# A nanobody against a Halomonas Panacea domain, swap by swap

The starting design was a nanobody that sat against a mostly helical patch of its target, chiefly through CDR2 and CDR3. That target was the Antitoxin SocA-like Panacea domain-containing protein from Halomonas, or possibly one domain of it. Every structure and binding effect here was computed, and none was measured.

The target sequence: MANVLNIANYLLAKAAASEGERAKLSNLKLQKLLYYVQGFHAVLLKRPAFDDRIEAWMHGPVIPTVYHHYKDHGNAQIPAIMPLEEVEIDEETAELVDEVFNVYAQHSAWHLRNLTHEEDPWINRFDANSGSSEIKLEDLEAFFPSLLE

The starting nanobody: QVQLQESGGGTVQPGGSLKLSCSAAPEITSSISAMGWFRQAPGQEREFVAGIFRIGGSTYYADSVKGRFTISRDNAMNAVYLQMNSVKAEDTAVYYCAAQNLITRISKPGAYNYWGQGTQVTVSS

Predicted structure:
């Protein structure tokens, strides 16, 4: 099981080697990519990628520990701090992250936010009164098979 | 240039077995995220038969073939196989191997980037 910040650093390194929309990783976009990493990892590799909780916020799923780690960047692009080959991540998880990046990093942060608003994990947990209910691993396991099919 | 090549098609009696193979050209194997088999009978739309993901090796089957057909692959996704057991007349079709670069929509033909030329399977007495 990888540390969630190692996965974040991996995504940032991939973005740094990319062009166009794939290169533009804000905190908001990073949160969405991490959400998709966890969901696909759970259903393809049968275990979570990270232990950190995911919460349903107004603008989609968020991993609060990661959100606060990068909050000083505001809505700006987050720079990579190390090259891809130096990130500590197991090969199986890295391969999964590469596939998620391939599918989703082409979209803007706002586009990804809108996608998550149409998906059961966010729909079922977001409460405008509370605003921060946990999206549990079983919510992801129930929904993500539909994206595979 | 041929990037996917099917083999193993032919005539088989009802209740019999047949194994299809599909080989991927080396230049595409590193980019393949999933492979699948589709089939098309005359006058019918191309339909999903079976698929397998590279990551985790999860398999998916059309309801019409579950329990009778088995998809498998080699570790490097150089090849994918379809073991067809207990075949029925309804299984008569051209079978196509396909590959995609995505981890989504394994049963959807529109998700696939590469297609073989097809191999005929005929189930007849």
């Amino acid at each position: 099981m990888a540390n969630v910040l190692n996965i974040a650093n991996y995504l940032l390194a991939k973005a740094a080697a990319s062009e166009g929309e794939r290169a533009k990783l804000s905190n908001l976009k990073l949160q969405k990519l991490l959400y998709y990493v966890q969901g696909f990892h759970a259903v393809l590799l049968k275990r979570p990628a990270f232990d950190d909780r995911i919460e349903a916020w107004m603008h989609g799923p968020v991993i609060p520990t990661v959100y606060h780690h990068y909050k000083d960047h505001g809505n700006a692009q987050i720079p990579a701090i190390m090259p891809l080959e130096e990130v500590e991540i197991d090969e199986e998880t890295a391969e999964l992250v590469d596939e998620v990046f391939n599918v989703y990093a082409q979209h803007s942060a706002w586009h990804l936010r809108n996608l998550t608003h149409e998906e059961d994990p966010w729909i079922n947990r977001f409460d405008a009164n509370s605003g921060s209910s946990e999206i549990k691993l079983e919510d992801l396991e129930a929904f993500f098979p539909s994206l595979l099919e | 240039q041929v990037q996917l090549q099917e083999s193993g098609g032919g005539t088989v009696q009802p209740g019999g077995s047949l194994k299809l193979s599909c080989s991927a050209a080396p230049e595409i194997t590193s980019s393949i995220s999933a492979m699948g088999w589709f089939r098309q009978a005359p006058g019918q739309e191309r339909e999903f038969v079976a698929g397998i993901f590279r990551i985790g090796g999860s398999t998916y089957y059309a309801d019409s073939v579950k329990g009778r057909f088995t998809i498998s692959r080699d570790n490097a996704m150089n090849a994918v196989y379809l073991q067809m057991n207990s075949v029925k007349a309804e299984d008569t079709a051209v079978y196509y191997c396909a590959a995609q670069n995505l981890i989504t929509r394994i049963s959807k033909p529109g998700a696939y980037n590469y297609w073989g030329q097809g191999t005929q399977v005929t189930v007849s007495s």

Numbering runs sequentially along each chain, without an antibody scheme. Binder residues F53, I55, L102, I103 and T104 covered a hydrophobic surface that included the target's F40, L44, L45, V103 and L148. Nearby, binder R54 formed salt bridges with target E95 and E99. Binder residues 105 to 107 hydrogen-bonded along the backbone of the target's tail, L147 to E149.

Each candidate was made from the best design so far, which we will call the parent, and was compared with it.

## S107V

With S107V in place, predicted binding was far weaker than for the parent. The serine had hydrogen-bonded to the backbone of target E149, which a valine side chain cannot do. That loss may have mattered, but the candidate could not be placed reliably on the target.

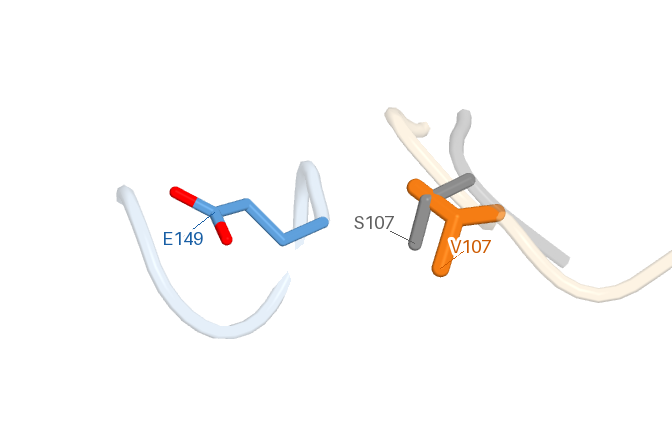
S107V laid onto the parent's pose, with the old side chain in gray, the new one in orange and target E149 in blue. Throughout, dashed lines are the polar contacts of just the one model drawn; the text follows the consensus of the predictions, so the two can differ.

## S107I

The prediction marked S107I as strongly affinity-reducing. Again, no trustworthy pose emerged. Isoleucine and valine are both branched and nonpolar, so this spot beside the target's backbone may have suited a small, polar residue.

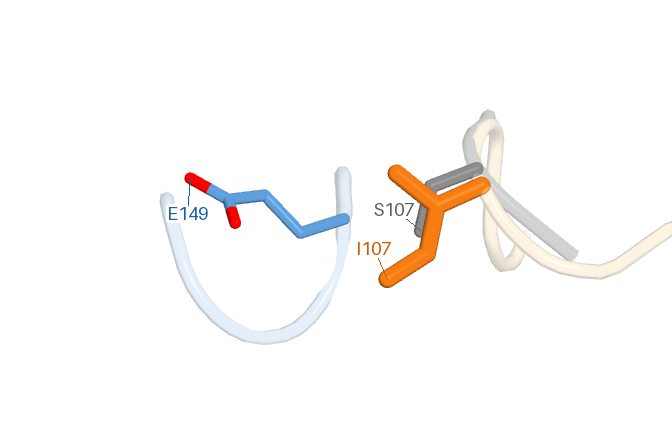
S107I laid onto the parent's pose, beside target E149.

## F53V

Per the model, F53V probably lowered affinity a great deal. The phenylalanine had rested against target L44 and L148. Valine was plausibly too short to span those leucines, although the candidate's placement was too uncertain to confirm that.

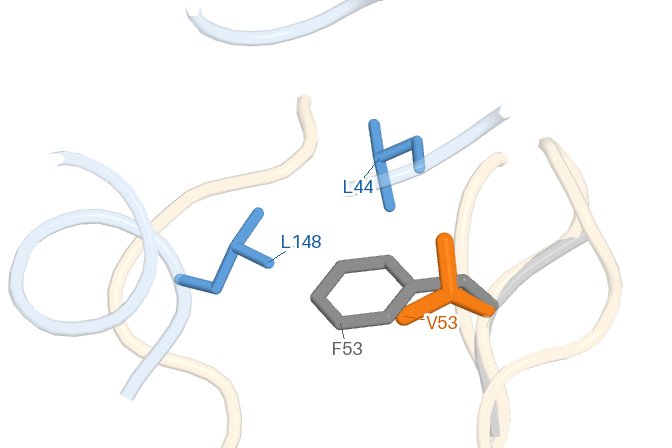
F53V laid onto the parent's pose, with target L44 and L148.

## T104I

With T104I in place, modelled binding was stronger, and this candidate became the parent. Threonine had touched target F40; isoleucine kept that contact and also reached target L147. Trading a hydroxyl for more hydrocarbon likely suited these greasy neighbours.

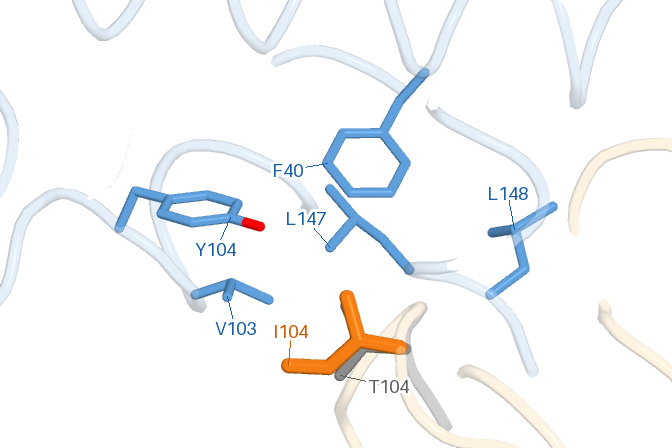
T104I among target F40, V103, Y104, L147 and L148.

## I103V

I103V was predicted to be sharply affinity-reducing. The isoleucine had lain against target F40, L44 and E99, whereas valine retained only E99. The side chain was just one carbon smaller, but that apparently put the hydrophobic partners out of reach.

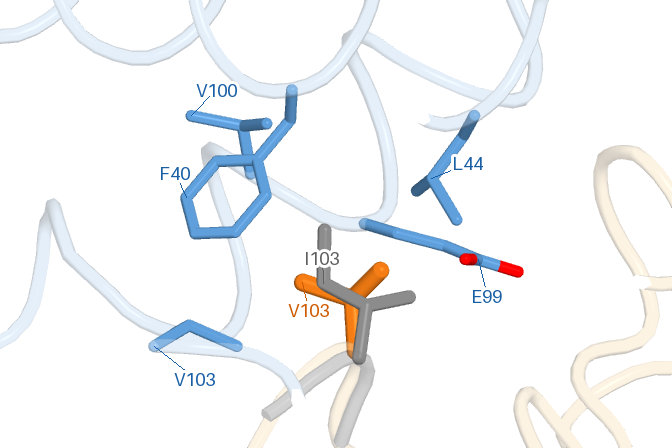
I103V with target F40, L44, E99, V100 and V103.

## F53Y

According to the model, F53Y probably boosted affinity, and it was carried forward alongside T104I. The ring stayed against target L44 and L148, while the new hydroxyl hydrogen-bonded to the backbone of L148, a likely source of the gain. Elsewhere, binder I104 reached target V103 and binder I106 met target E149, though binder I55 left target E99.

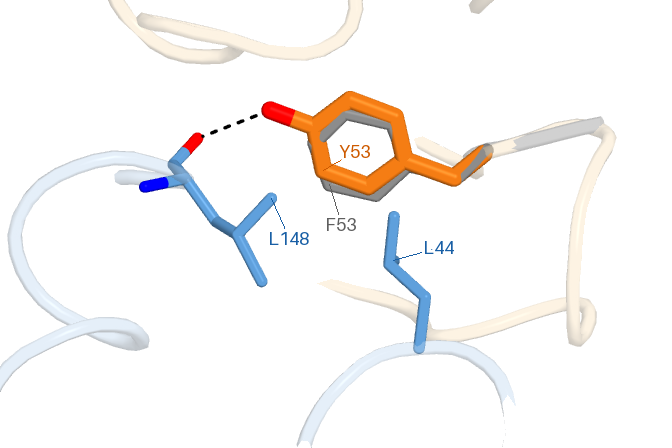
F53Y beside target L44 and L148.

## Y53V

With Y53V in place, computed binding was weaker than for the parent. Valine still touched target L44 but lost the contact and hydrogen bond with L148. Among the surrounding shifts, binder I106 picked up target L148, which seemingly did not make up for the missing ring.

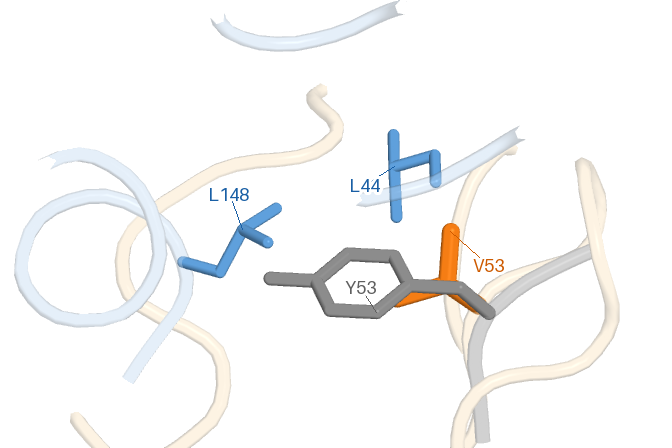
Y53V beside target L44 and L148.

## R54A

The model classed R54A as affinity-reducing. Arginine's salt bridges to target E95 and E99 vanished, alanine found no lasting partner, and binder I106 slipped off target E149. A positive charge probably helped beside this acidic stretch of helix.

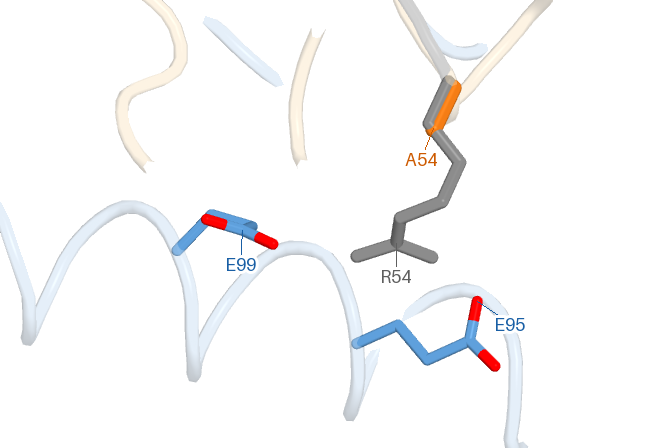
R54A with target E95 and E99.

## Y53W

Per the model, Y53W probably cut affinity steeply. Tryptophan still lay against target L44 and L148, but the hydrogen bond to the L148 backbone was gone. The larger ring may also have fitted awkwardly; the contacts alone did not explain so large a drop.

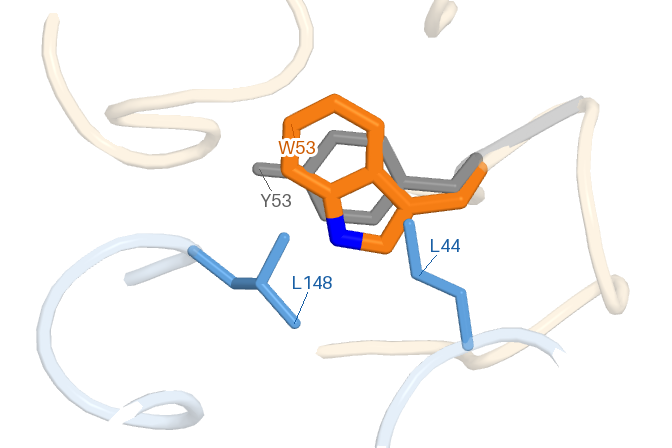
Y53W next to target L44 and L148.

## Y53S

With Y53S in place, binding was expected to be much weaker, and no dependable pose was found. Serine offered a hydroxyl, but presumably could neither cover target L44 and L148 nor reach the backbone as tyrosine had.

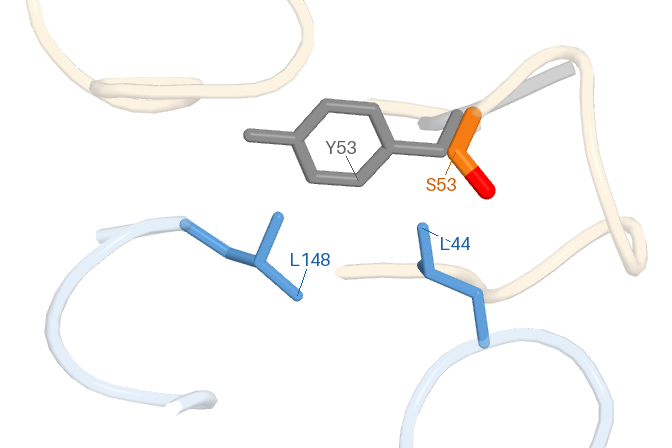
Y53S with target L44 and L148.

## I103V alongside F53Y and T104I

On the newer parent, I103V again came out as strongly affinity-reducing in the prediction. As before, valine kept target E99 and lost F40 and L44. Binder I55 regained target E99, but neither that nor the tyrosine at binder position 53 appeared to compensate.

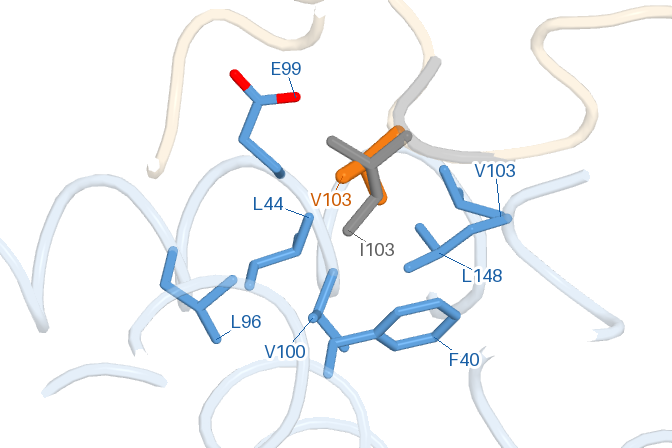
I103V among target F40, L44, L96, E99, V100, V103 and L148.

## S58Y

The model indicated that S58Y probably raised affinity, so it joined F53Y and T104I in the parent. Serine had only grazed target V43, L44 and K46. Tyrosine settled against target V43, L44 and L148 and hydrogen-bonded to E149, while binder I55 gained target L44 and E99.

Notice the price: binder R54 lost its salt bridges, and binder Y60 lost target L148. Fuller coverage of the hydrophobic surface may have outweighed those losses.

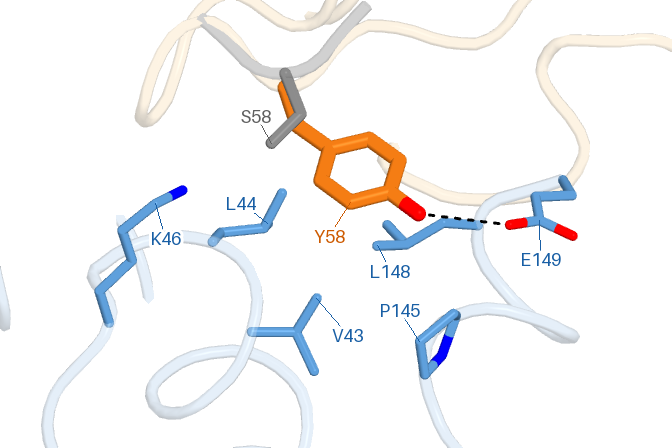
S58Y with target V43, L44, K46, P145, L148 and E149.

## Y58F

With Y58F in place, predicted binding fell below the parent's. Phenylalanine kept target V43 and L44 and met K46, but gave up L148 and the hydrogen bond to E149. Binder I103 also lost a contact it had in the parent, with target V100. The hydroxyl may have helped to orient a ring at this position.

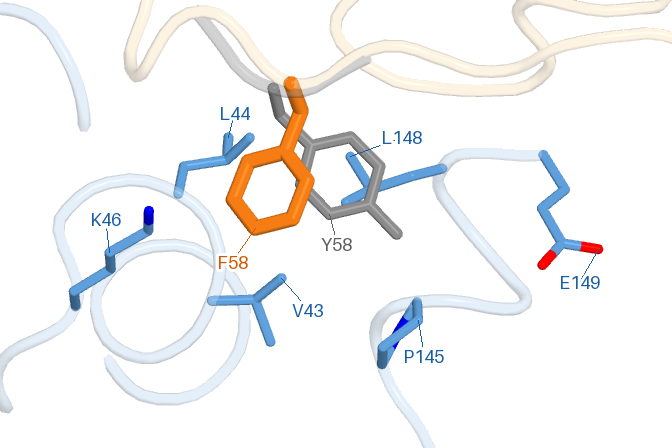
Y58F among target V43, L44, K46, P145, L148 and E149.

## I103R

The computed effect of I103R was severely affinity-reducing. Isoleucine had nestled against target F40, E99 and V100; arginine merely brushed target V103. Binder S33, N101 and L102 lost their contacts too, suggesting that a long, charged side chain could not fit this largely nonpolar site and displaced its neighbours.

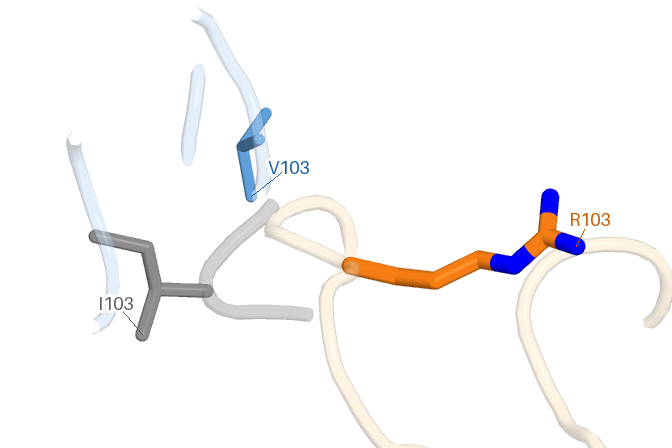
I103R near target V103, with the old binder laid onto the new pose.

## Y58V

Per the model, Y58V probably left affinity about the same, and the parent kept its tyrosine. Valine touched only target L44. However, binder R54 recovered its salt bridge to target E95, and binder Y60 regained target L148 and hydrogen-bonded to the backbone of P145. Those neighbours may have made up the difference.

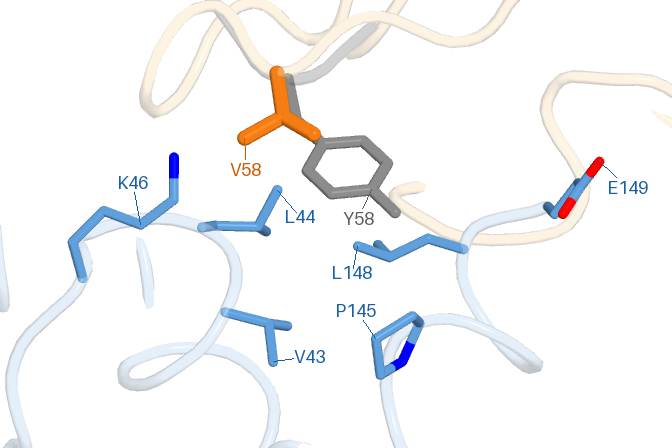
Y58V with target V43, L44, K46, P145, L148 and E149.

## G56R

With G56R in place, modelled binding weakened. Glycine had scarcely met target L44 and L45. Arginine leaned on L45 and formed a salt bridge with target E92, but came close to the positive charge of target R47. Binder Y53, I55 and Y58 also lost hydrophobic contacts. Repulsion, disturbed packing or both could have outweighed the salt bridge.

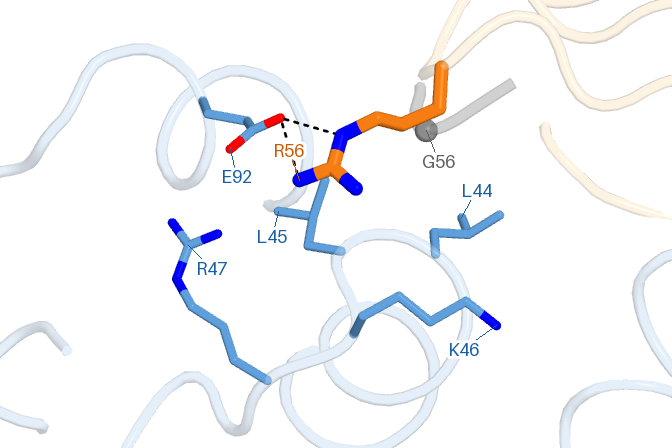
G56R with target L44, L45, K46, R47 and E92.

## Y58H

The prediction labelled Y58H strongly affinity-reducing. Histidine kept target L44 and hydrogen-bonded to the backbone of V43, but lost L148 and E149. Binder R54 and Y60 recovered contacts, much as with valine, while binder I103 lost target V100, as with phenylalanine. A polar ring may have suited this surface poorly, though the size of the drop remained unexplained.

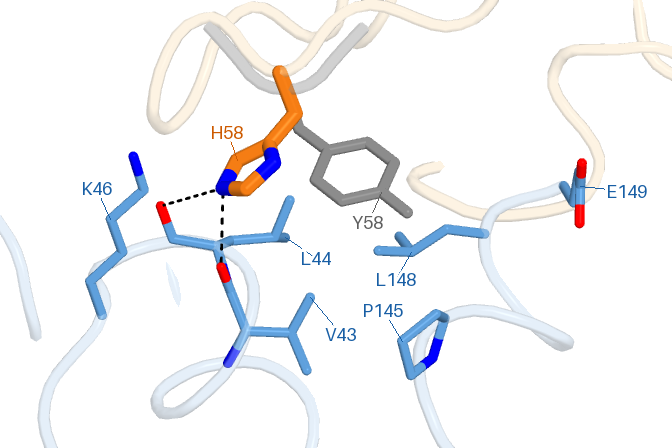
Y58H among target V43, L44, K46, P145, L148 and E149.

## I103G

According to the model, I103G probably reduced affinity by a wide margin. Glycine gave up target F40, E99 and V100 and only skimmed L148. Binder L102 lost target V103, and binder I104 lost target L147. The salt bridges of binder R54 returned, but apparently could not replace the missing hydrophobic side chain.

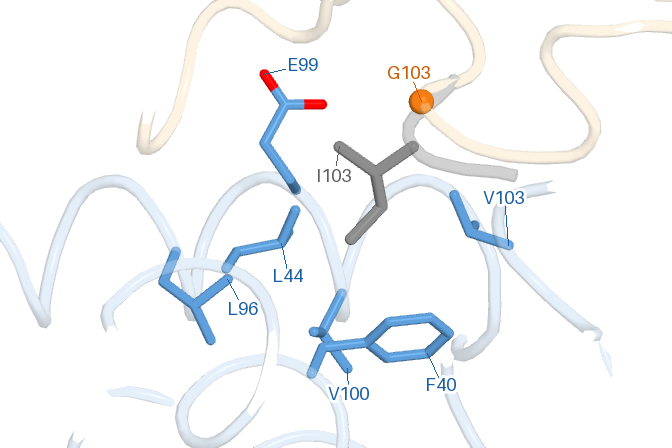
I103G with target F40, L44, L96, E99, V100 and V103.

## F53Y, S58Y and T104I together

The best design overall carried F53Y, S58Y and T104I. It was predicted to bind far better than the starting nanobody, with a confidently modelled interface.

The final sequence: QVQLQESGGGTVQPGGSLKLSCSAAPEITSSISAMGWFRQAPGQEREFVAGIYRIGGYTYYADSVKGRFTISRDNAMNAVYLQMNSVKAEDTAVYYCAAQNLIIRISKPGAYNYWGQGTQVTVSS

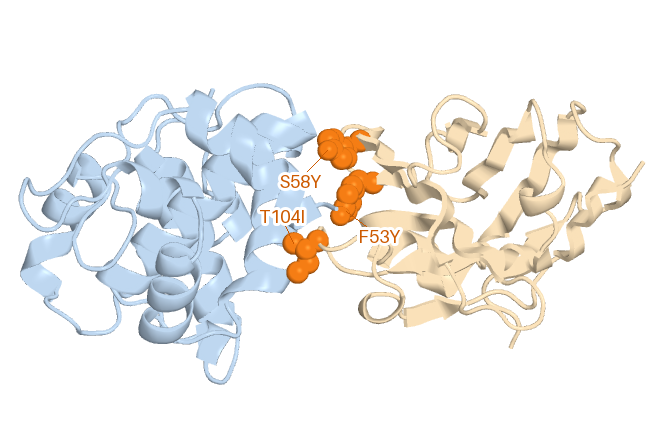
The whole final complex, with the target in pale blue, the binder in pale orange and the side chains changed by F53Y, S58Y and T104I as orange spheres.

So what did this target want? The predictions favored well-fitted hydrophobic side chains over its F40, L44, L147 and L148, together with hydrogen bonds to its tail. In the binder's CDR3, that meant isoleucine at 103 and 104, followed by backbone pairing from 105 to 107, with serine at 107.

In CDR2, they favored tyrosine at 53, which combined leucine packing with a backbone hydrogen bond, and arginine over alanine at 54, although its salt bridges were absent from the final design. Binder I55 lay across the interface but was never varied. At binder position 58, tyrosine served well, and valine did about equally.

The binder swaps that the predictions disfavored were smaller or charged residues at 103, branched nonpolar ones at 107, small residues or tryptophan at 53, arginine at 56, and phenylalanine or histidine in place of tyrosine at 58.